# Mutating a helical minibinder against ribosomal protein bL17

The most distinctive residue at this site was an isoleucine in a loop near the target's C-terminus, where lysine, tyrosine and isoleucine side chains from the binder's first helix converged. The target was bL17, a protein of the bacterial large ribosomal subunit, and the binder was an 83-residue miniprotein.

Target sequence: MRHRLAHRKLNRDSAGRKALLRGLATQLIEYGTVVTTIERAKELRKVVEPLVALARVDSVNNRRSAAATLYSKKSVGDLFSRVAPANATRQGGYTRILKLGLRPGDNARRAIIEFVEPTAIKAAETTAPVAAN

Starting binder: GYSPEEIERLEYQVVRDMRKVRYIMRQAEKGKSIEEIRELIRKVDLPAMKSRAEKLLKVTESEILKKYLKKMIENLNKLLALQ

Folding the sequences together gives this model.
């Protein structure tokens, strides 16, 4: 039996961090912007930018691959129908990170991660959902 | 004054409002008609967006966010004049 190397499974918070990043990716694709910590924003970029690149080709297989990361059918649809077309002329660099400084109370370093290209407006919203975490 | 939690909720709302304003401005840059832009404006509450952005501008310590908020408010004023 071949020896298996489990690089990322040595950290017992790994599953929780992965679930958090999947929720943030879902939010980023649906709303175009997320406020989170700078560290999570950097990790989220690594998750989301490959998804945008994947979505350049709209196929059943690619939608299934995106659905393995994204929690909702709506976010998969948004990725392929709104986000990827808005970035069709880019080859990477789909997102930017804007540092906001320390959060009062716990001194978390906060940041905005957002798509550089704006995407279509969703239905009117008077209150934004709280960022997933 | 606002509590830290109230400031955070305001930030989340304003950041999402900012994306909507950028989208509308982008459509105008692409040459959409005035009626098409007014239709987009009807999907949002420009006075409420401006009020929240001004509140956040007064309380944020982030110089980057202040720069973005000033641009957002400038654009909101343009859109309000279009109504």
């Amino acid at each position: 039996m071949r020896h298996r190397l489990a690089h990322r499974k040595l950290n017992r918070d790994s599953a929780g961090r992965k679930a958090l990043l999947r929720g943030l990716a879902t939010q980023l694709i649906e709303y175009g912007t997320v406020v989170t910590t700078i560290e999570r924003a950097k990790e989220l970029r690594k998750v989301v930018e490959p998804l945008v690149a994947l979505a350049r080709v709209d196929s059943v297989n690619n939608r299934r691959s995106a659905a393995a990361t994204l929690y909702s059918k709506k976010s998969v649809g948004d990725l392929f129908s709104r986000v990827a077309p808005a970035n069709a002329t880019r080859q990477g660099g789909y997102t930017r990170i804007l540092k906001l400084g320390l959060r009062p109370g716990d001194n978390a370093r906060r940041a905005i991660i957002e798509f550089v290209e704006p995407t279509a407006i969703k239905a009117a919203e008077t209150t934004a959902p709280v960022a997933a975490n | 004054g606002y509590s830290p939690e109230e400031i955070e909720r305001l930030e989340y709302q304003v950041v999402r409002d900012m994306r909507k304003v950028r989208y509308i401005m982008r459509q105008a840059e692409k040459g959409k008609s005035i009626e098409e832009i007014r239709e987009l404006i009807r999907k949002v509450d420009l006075p409420a967006m401006k009020s929240r952005a001004e509140k956040l501008l007064k309380v944020t310590e982030s110089e980057i966010l202040k720069k973005y908020l000033k641009k957002m408010i400038e654009n909101l004023n343009k859109l309000l004049a279009l109504q």

That isoleucine was target I121. Binder helix 1 also crossed a sheet carrying target T33, V35, I112 and E114, while helix 4 reached target L98. All structures and effects here came from comparing computed models, with nothing measured. Each mutant was built from and compared with the best design so far, which I call the reference.

## R26L

When R26L was introduced into the starting binder, predicted binding was essentially unchanged. R26, on helix 1, had formed a salt bridge with target E117 and rested against target P118. Leucine kept the proline contact and gave up the charge pair, suggesting that the bridge added little net benefit, as is common when water competes for the charges. The starting binder remained the reference.

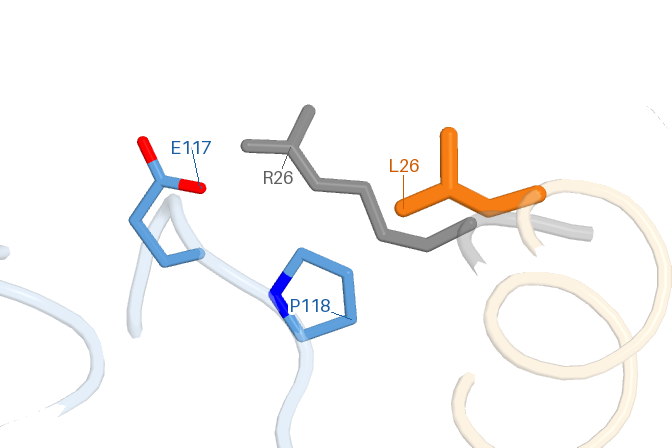
R26L beside target E117 and P118, with the old side chain in gray, the new one in orange and target residues in blue. Each close-up shows one of several predicted models, with close polar atoms joined by dashes; some don't hold up in repeat predictions, and the text doesn't count them.

## R26M

The R26M variant was likely to bind about as well as the reference. Methionine, like leucine, lay against target P118 and could not pair with target E117. A flexible nonpolar chain apparently served as well as a branched one, and R26 was retained.

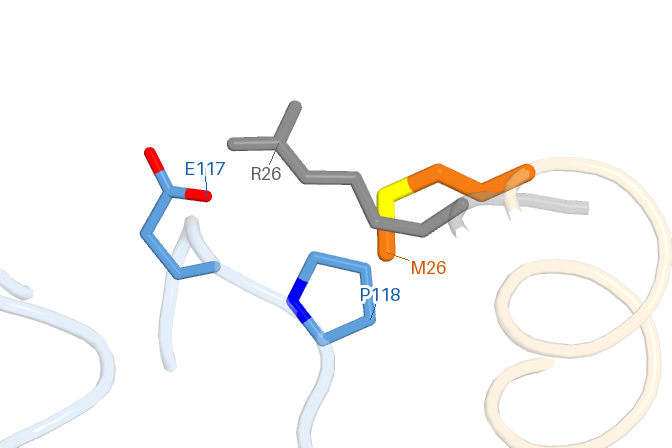
R26M with target E117 and P118.

## Y68R

Introduced into the binder, Y68R improved the predicted affinity. On helix 4, Y68 had leaned on target L98. Arginine preserved that contact and added a salt bridge to target E114, although it also came near the positive charge of target R96.

Arginine suits such a mixed patch because its hydrocarbon stem can cover a leucine while its charged tip reaches a carboxylate. The attraction presumably outweighed the repulsion. Y68R was carried forward.

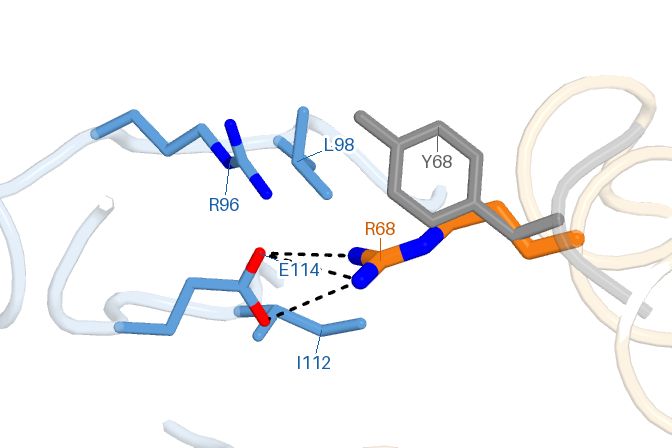
Y68R among target R96, L98, I112 and E114.

## Y12L

When Y12L was added to the reference, modelled binding improved. The helix 1 tyrosine had contacted target V35 and P129, whereas leucine only grazed V35. Elsewhere, binder K43 gained contact with target I121, and binder V15 lost contact with target V35.

These contacts do not readily explain the gain. Leucine favors helices, and a smaller side chain may have let the binder settle more comfortably, but both explanations are inferences. The reference now carried Y12L and Y68R.

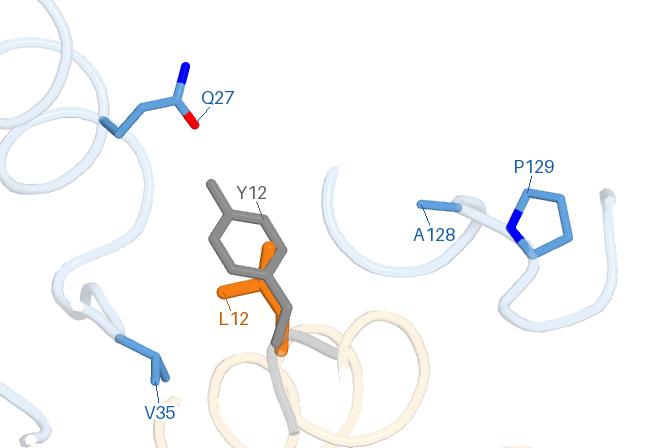
Y12L near target Q27, V35, A128 and P129.

## R26M with Y12L and Y68R

On this background, the R26M variant was again expected to bind about as well as the reference. Methionine stayed against target P118, and the bridge to target E117 disappeared. Binder V15 also slipped off target I112, while binder R19 gained a hydrogen bond to the backbone of target G32. The tolerance at position 26 thus held in both backgrounds, and the mutation was not kept.

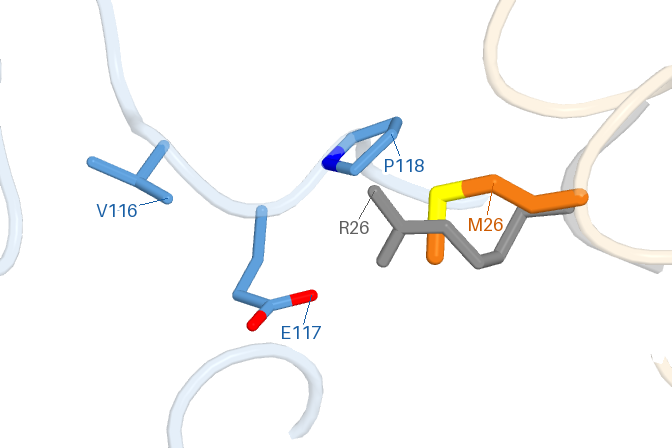
R26M alongside target V116, E117 and P118.

## I64Q

Placed in helix 4, I64Q severely compromised the predicted affinity. I64 had only brushed target K99, while glutamine contacted target L98 and hydrogen-bonded to the K99 backbone. Binder R22 also gained a bond to the backbone of target V116.

The added contacts leave the loss unexplained. Isoleucine may have supported the binder's own packing, or stripping water from the amide may have cost more than its bond repaid. I64 stayed.

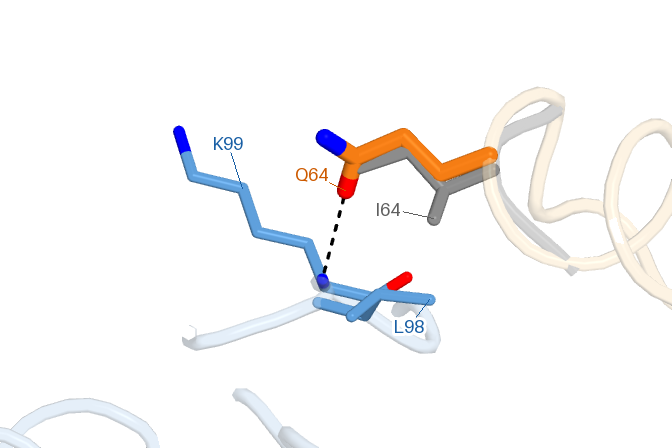
I64Q by target L98 and K99, with the old binder overlaid on the new pose.

## R68N

When R68N was introduced into the reference, computed binding was greatly weakened. Asparagine made no lasting contact with the target, giving up both the packing against L98 and the salt bridge to E114. Removing the like charge beside target R96 evidently did not compensate. Taken with the original tyrosine, this suggested that position 68 benefited from reach and positive charge together, and R68 remained.

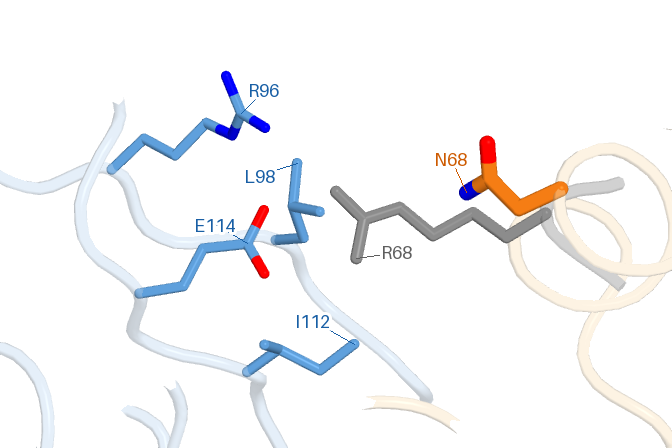
R68N facing target R96, L98, I112 and E114.

## R16K

The R16K variant was predicted to bind far less avidly than the reference. In the middle of helix 1, R16 had hydrogen-bonded to target Q27 and lain against target Y31. Lysine kept the Y31 contact but missed Q27. Nearby, binder R19 rearranged, losing its salt bridge to target E114 and its bond to the F115 backbone while gaining one to the Y31 backbone.

Charge alone therefore seemed insufficient. Arginine's flat guanidinium group can meet an aromatic ring and donate hydrogen bonds in ways that lysine's amine cannot copy. The mutant was set aside.

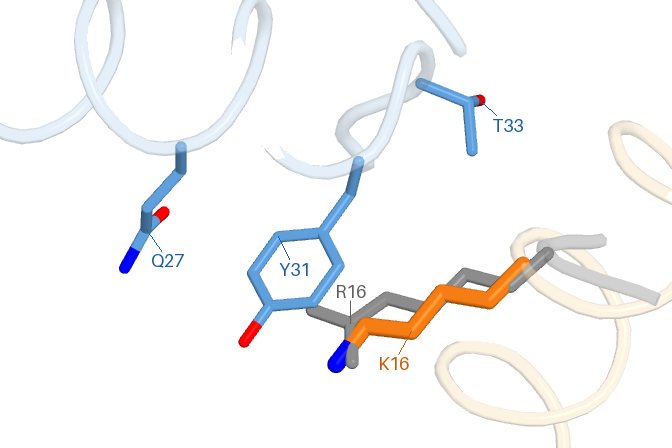
R16K with target Q27, Y31 and T33.

## R16Y

At the same position, R16Y gave a sharply lower modelled affinity. Yet tyrosine preserved both the hydrogen bond to target Q27 and the contact with Y31, and it also reached target T33, A128 and P129. Binder R19 lost its packing against target F115, and binder K43 parted from target I121.

A missing Q27 bond therefore could not be the whole story at this position. Perhaps the site favored arginine's particular combination of charge, length and shape. The reference kept R16.

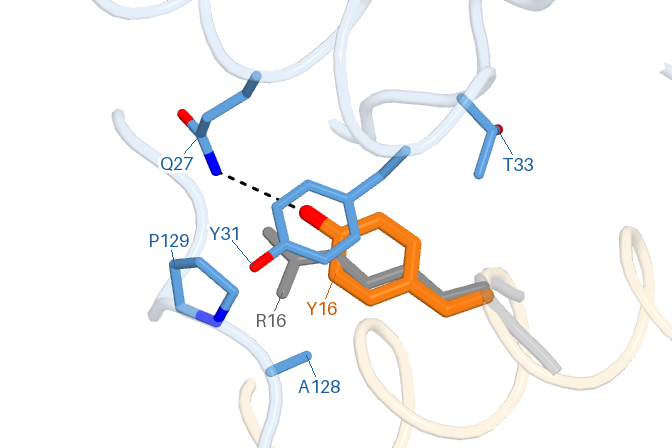
R16Y amid target Q27, Y31, T33, A128 and P129.

## Y23F

With Y23F in the reference, predicted binding was weakened. Y23, on helix 1, had lain along the target loop of P118, T119, A120 and I121, and phenylalanine touched the same residues. The contacts thus offered no explanation. The missing hydroxyl may have helped by giving the ring a polar edge toward water or the loop backbone. Y23 was retained.

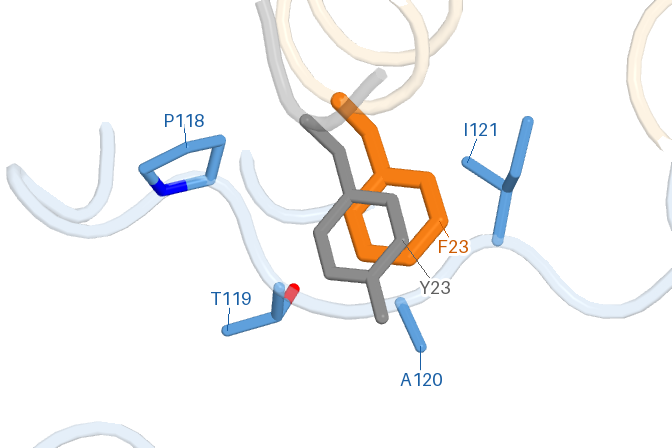
Y23F at target P118, T119, A120 and I121.

## R16L

The R16L variant was expected to bind much less avidly than the reference. Leucine lost target Q27 and Y31 and settled against target T33 and A128 instead. New contacts from binder L12 to target V35 and A128 did not rescue it, and it was dropped. Like lysine and tyrosine, leucine lacked the guanidinium group, a plausible common cause of these losses.

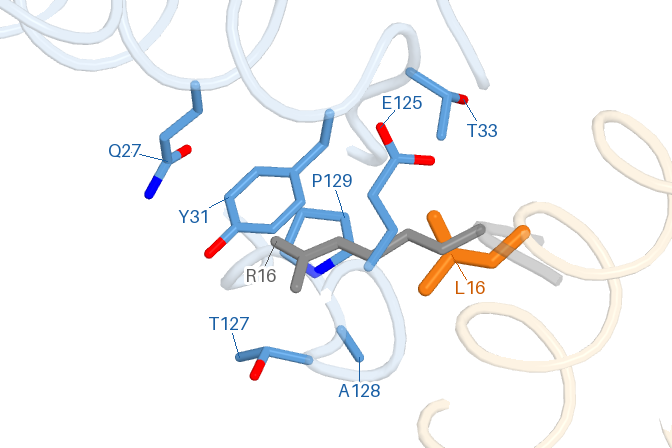
R16L with nearby target residues, including Q27, Y31, T33 and A128.

## Y23S

Introduced into the binder, Y23S badly compromised the computed affinity. Serine no longer reached target P118 and only skimmed T119, A120 and I121. The binder shifted, bringing its I64 onto target L98 and taking its K43 off target I121.

The fall was larger than with phenylalanine, suggesting that the ring gave this loop a broad surface to rest on, with the hydroxyl adding a further benefit. The reference was unchanged.

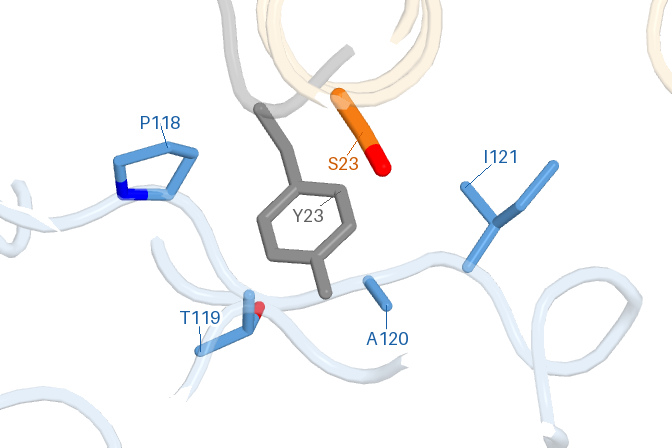
Y23S beside the target loop from P118 to I121.

## R52Y

When R52Y was introduced, modelled binding was left essentially as it was. Neither arginine nor tyrosine at this helix 3 position engaged the target consistently, which probably explained the tolerance. Contacts around binder V15 and R19 changed just as they had with R26M on this background, so such rearrangements need not signal an effect. R52 stayed.

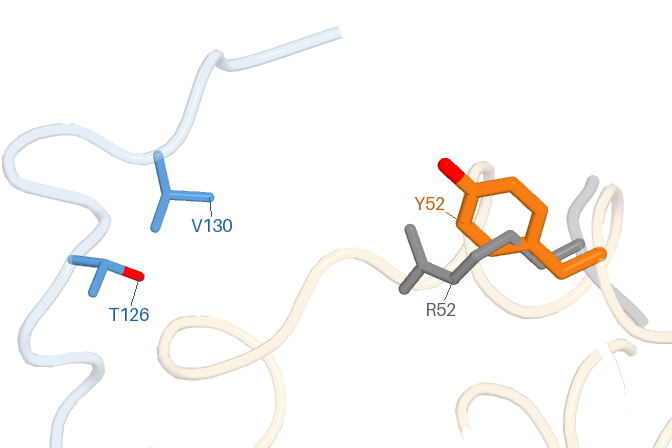
R52Y shown with target T126 and V130.

## K20Y

The K20Y variant was likely to bind far less avidly than the reference. K20, on helix 1, had nestled against target I121, but tyrosine made only glancing contact. Binder I24 and K43 lost their hold on that isoleucine too.

Lysine's flexible methylene chain can serve as a nonpolar packing surface. A rigid ring seemed to fit poorly in its place and disturb the surrounding cluster, and the mutation was discarded.

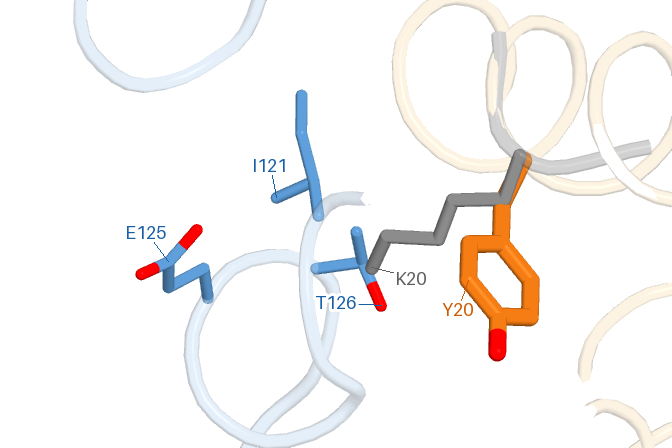
K20Y near target I121, E125 and T126.

## E8Y

Near the start of helix 1, E8Y gave a much lower predicted affinity. E8 had sat against target R103, a pairing that formed a salt bridge in the starting model. Tyrosine contacted target R103 and P104, and the binder moved. Its E5 and E11 gained contacts with target P104, L100 and G101, while its R16 came away from target Y31.

Losing the complementary charge and displacing the helix may both have contributed. E8 was retained.

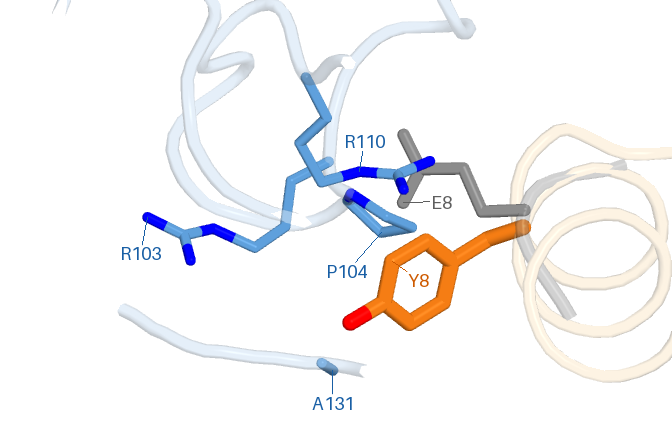
E8Y with target R103, P104, R110 and A131, with the old binder superimposed on the new pose.

## S62D

When S62D was introduced into the reference, computed binding was weakened. This loop serine had lightly touched target L100. Aspartate pressed against L100 and G101 and hydrogen-bonded to the G101 backbone, but binder L65 lost contact with target L100, and binder R19 lost packing against target G32 and F115. Placing a charge against leucine at the expense of nonpolar packing was probably a poor exchange. S62 stayed.

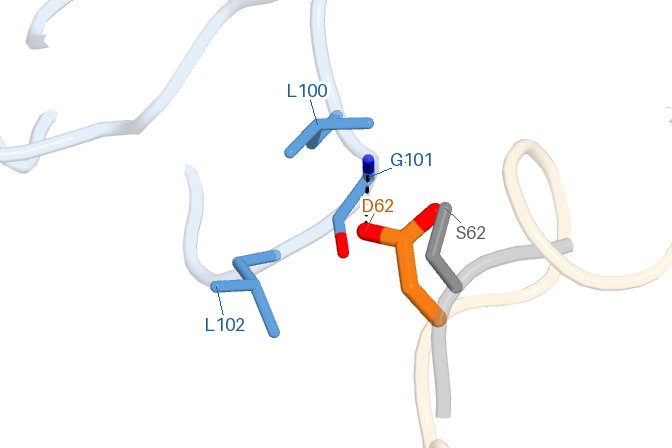
S62D next to target L100, G101 and L102.

## R19N

The R19N variant was predicted to bind more avidly than the reference. From helix 1, R19 had contacted target G32, T33 and F115, bridged to E114 and hydrogen-bonded to the F115 and E117 backbones, all while close to the positive target R96. Asparagine kept the G32 and T33 contacts and bonded to the backbone of target Y31.

The binder shifted, and its R22 picked up bonds to the backbones of target F115 and V116. Binder V15 regained target V35, although binder K43 left target I121. The shorter, neutral residue may have eased crowding among positive charges and made room for R22. R19N was kept.

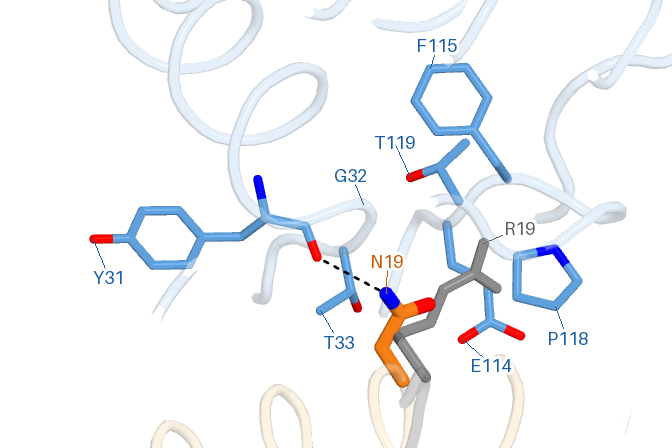
R19N among target Y31, G32, T33, E114, F115, P118 and T119.

## Y12L, R19N and Y68R together

The best design overall combined these three mutations and ranked far above the starting binder in predicted binding. Its interface was modelled with confidence.

Final binder: GYSPEEIERLELQVVRDMNKVRYIMRQAEKGKSIEEIRELIRKVDLPAMKSRAEKLLKVTESEILKKRLKKMIENLNKLLALQ

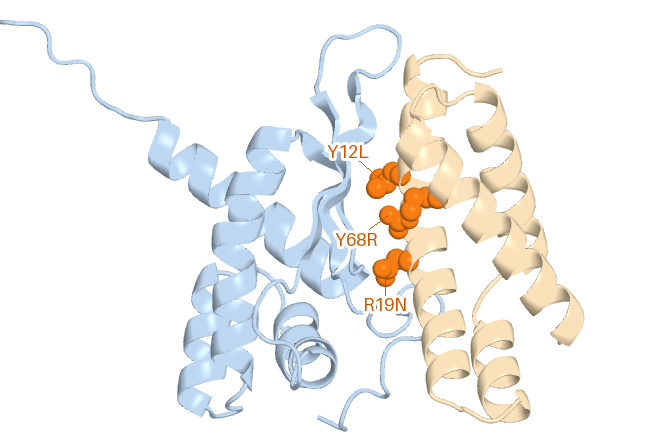
The whole final complex, with the target in pale blue, the binder in pale orange and the side chains from Y12L, R19N and Y68R as orange spheres.

## What bL17 wanted from a binder

The predictions favored a long helix with specific side chains along its binding face. Binder position 16 called for arginine against target Y31, over lysine, tyrosine or leucine. The target loop from P118 to I121 was best served by tyrosine at binder position 23, with K20 and I24 gathered around the isoleucine. Binder E8 supplied a complementary charge for target R103. Binder E11 paired with target R110, and binder V15 covered target T33, V35 and I112, though neither position was mutated.

Around target E114 and R96, the placement of positive charge seemed to matter more than its amount. The models preferred arginine at binder position 68 and a small neutral amide at 19, with binder R22 also bridging to E114. They favored leucine over tyrosine at 12 and tolerated the substitutions tried at 26 and 52.

The predictions argued against tyrosine at binder positions 8 and 20, short side chains at 23 and 68, aspartate at 62 and glutamine at 64. Several disfavored mutants added contacts, while Y12L and R19N shed some, so a side chain's fit with its neighbors appeared to be a better guide than how much of the target it touched.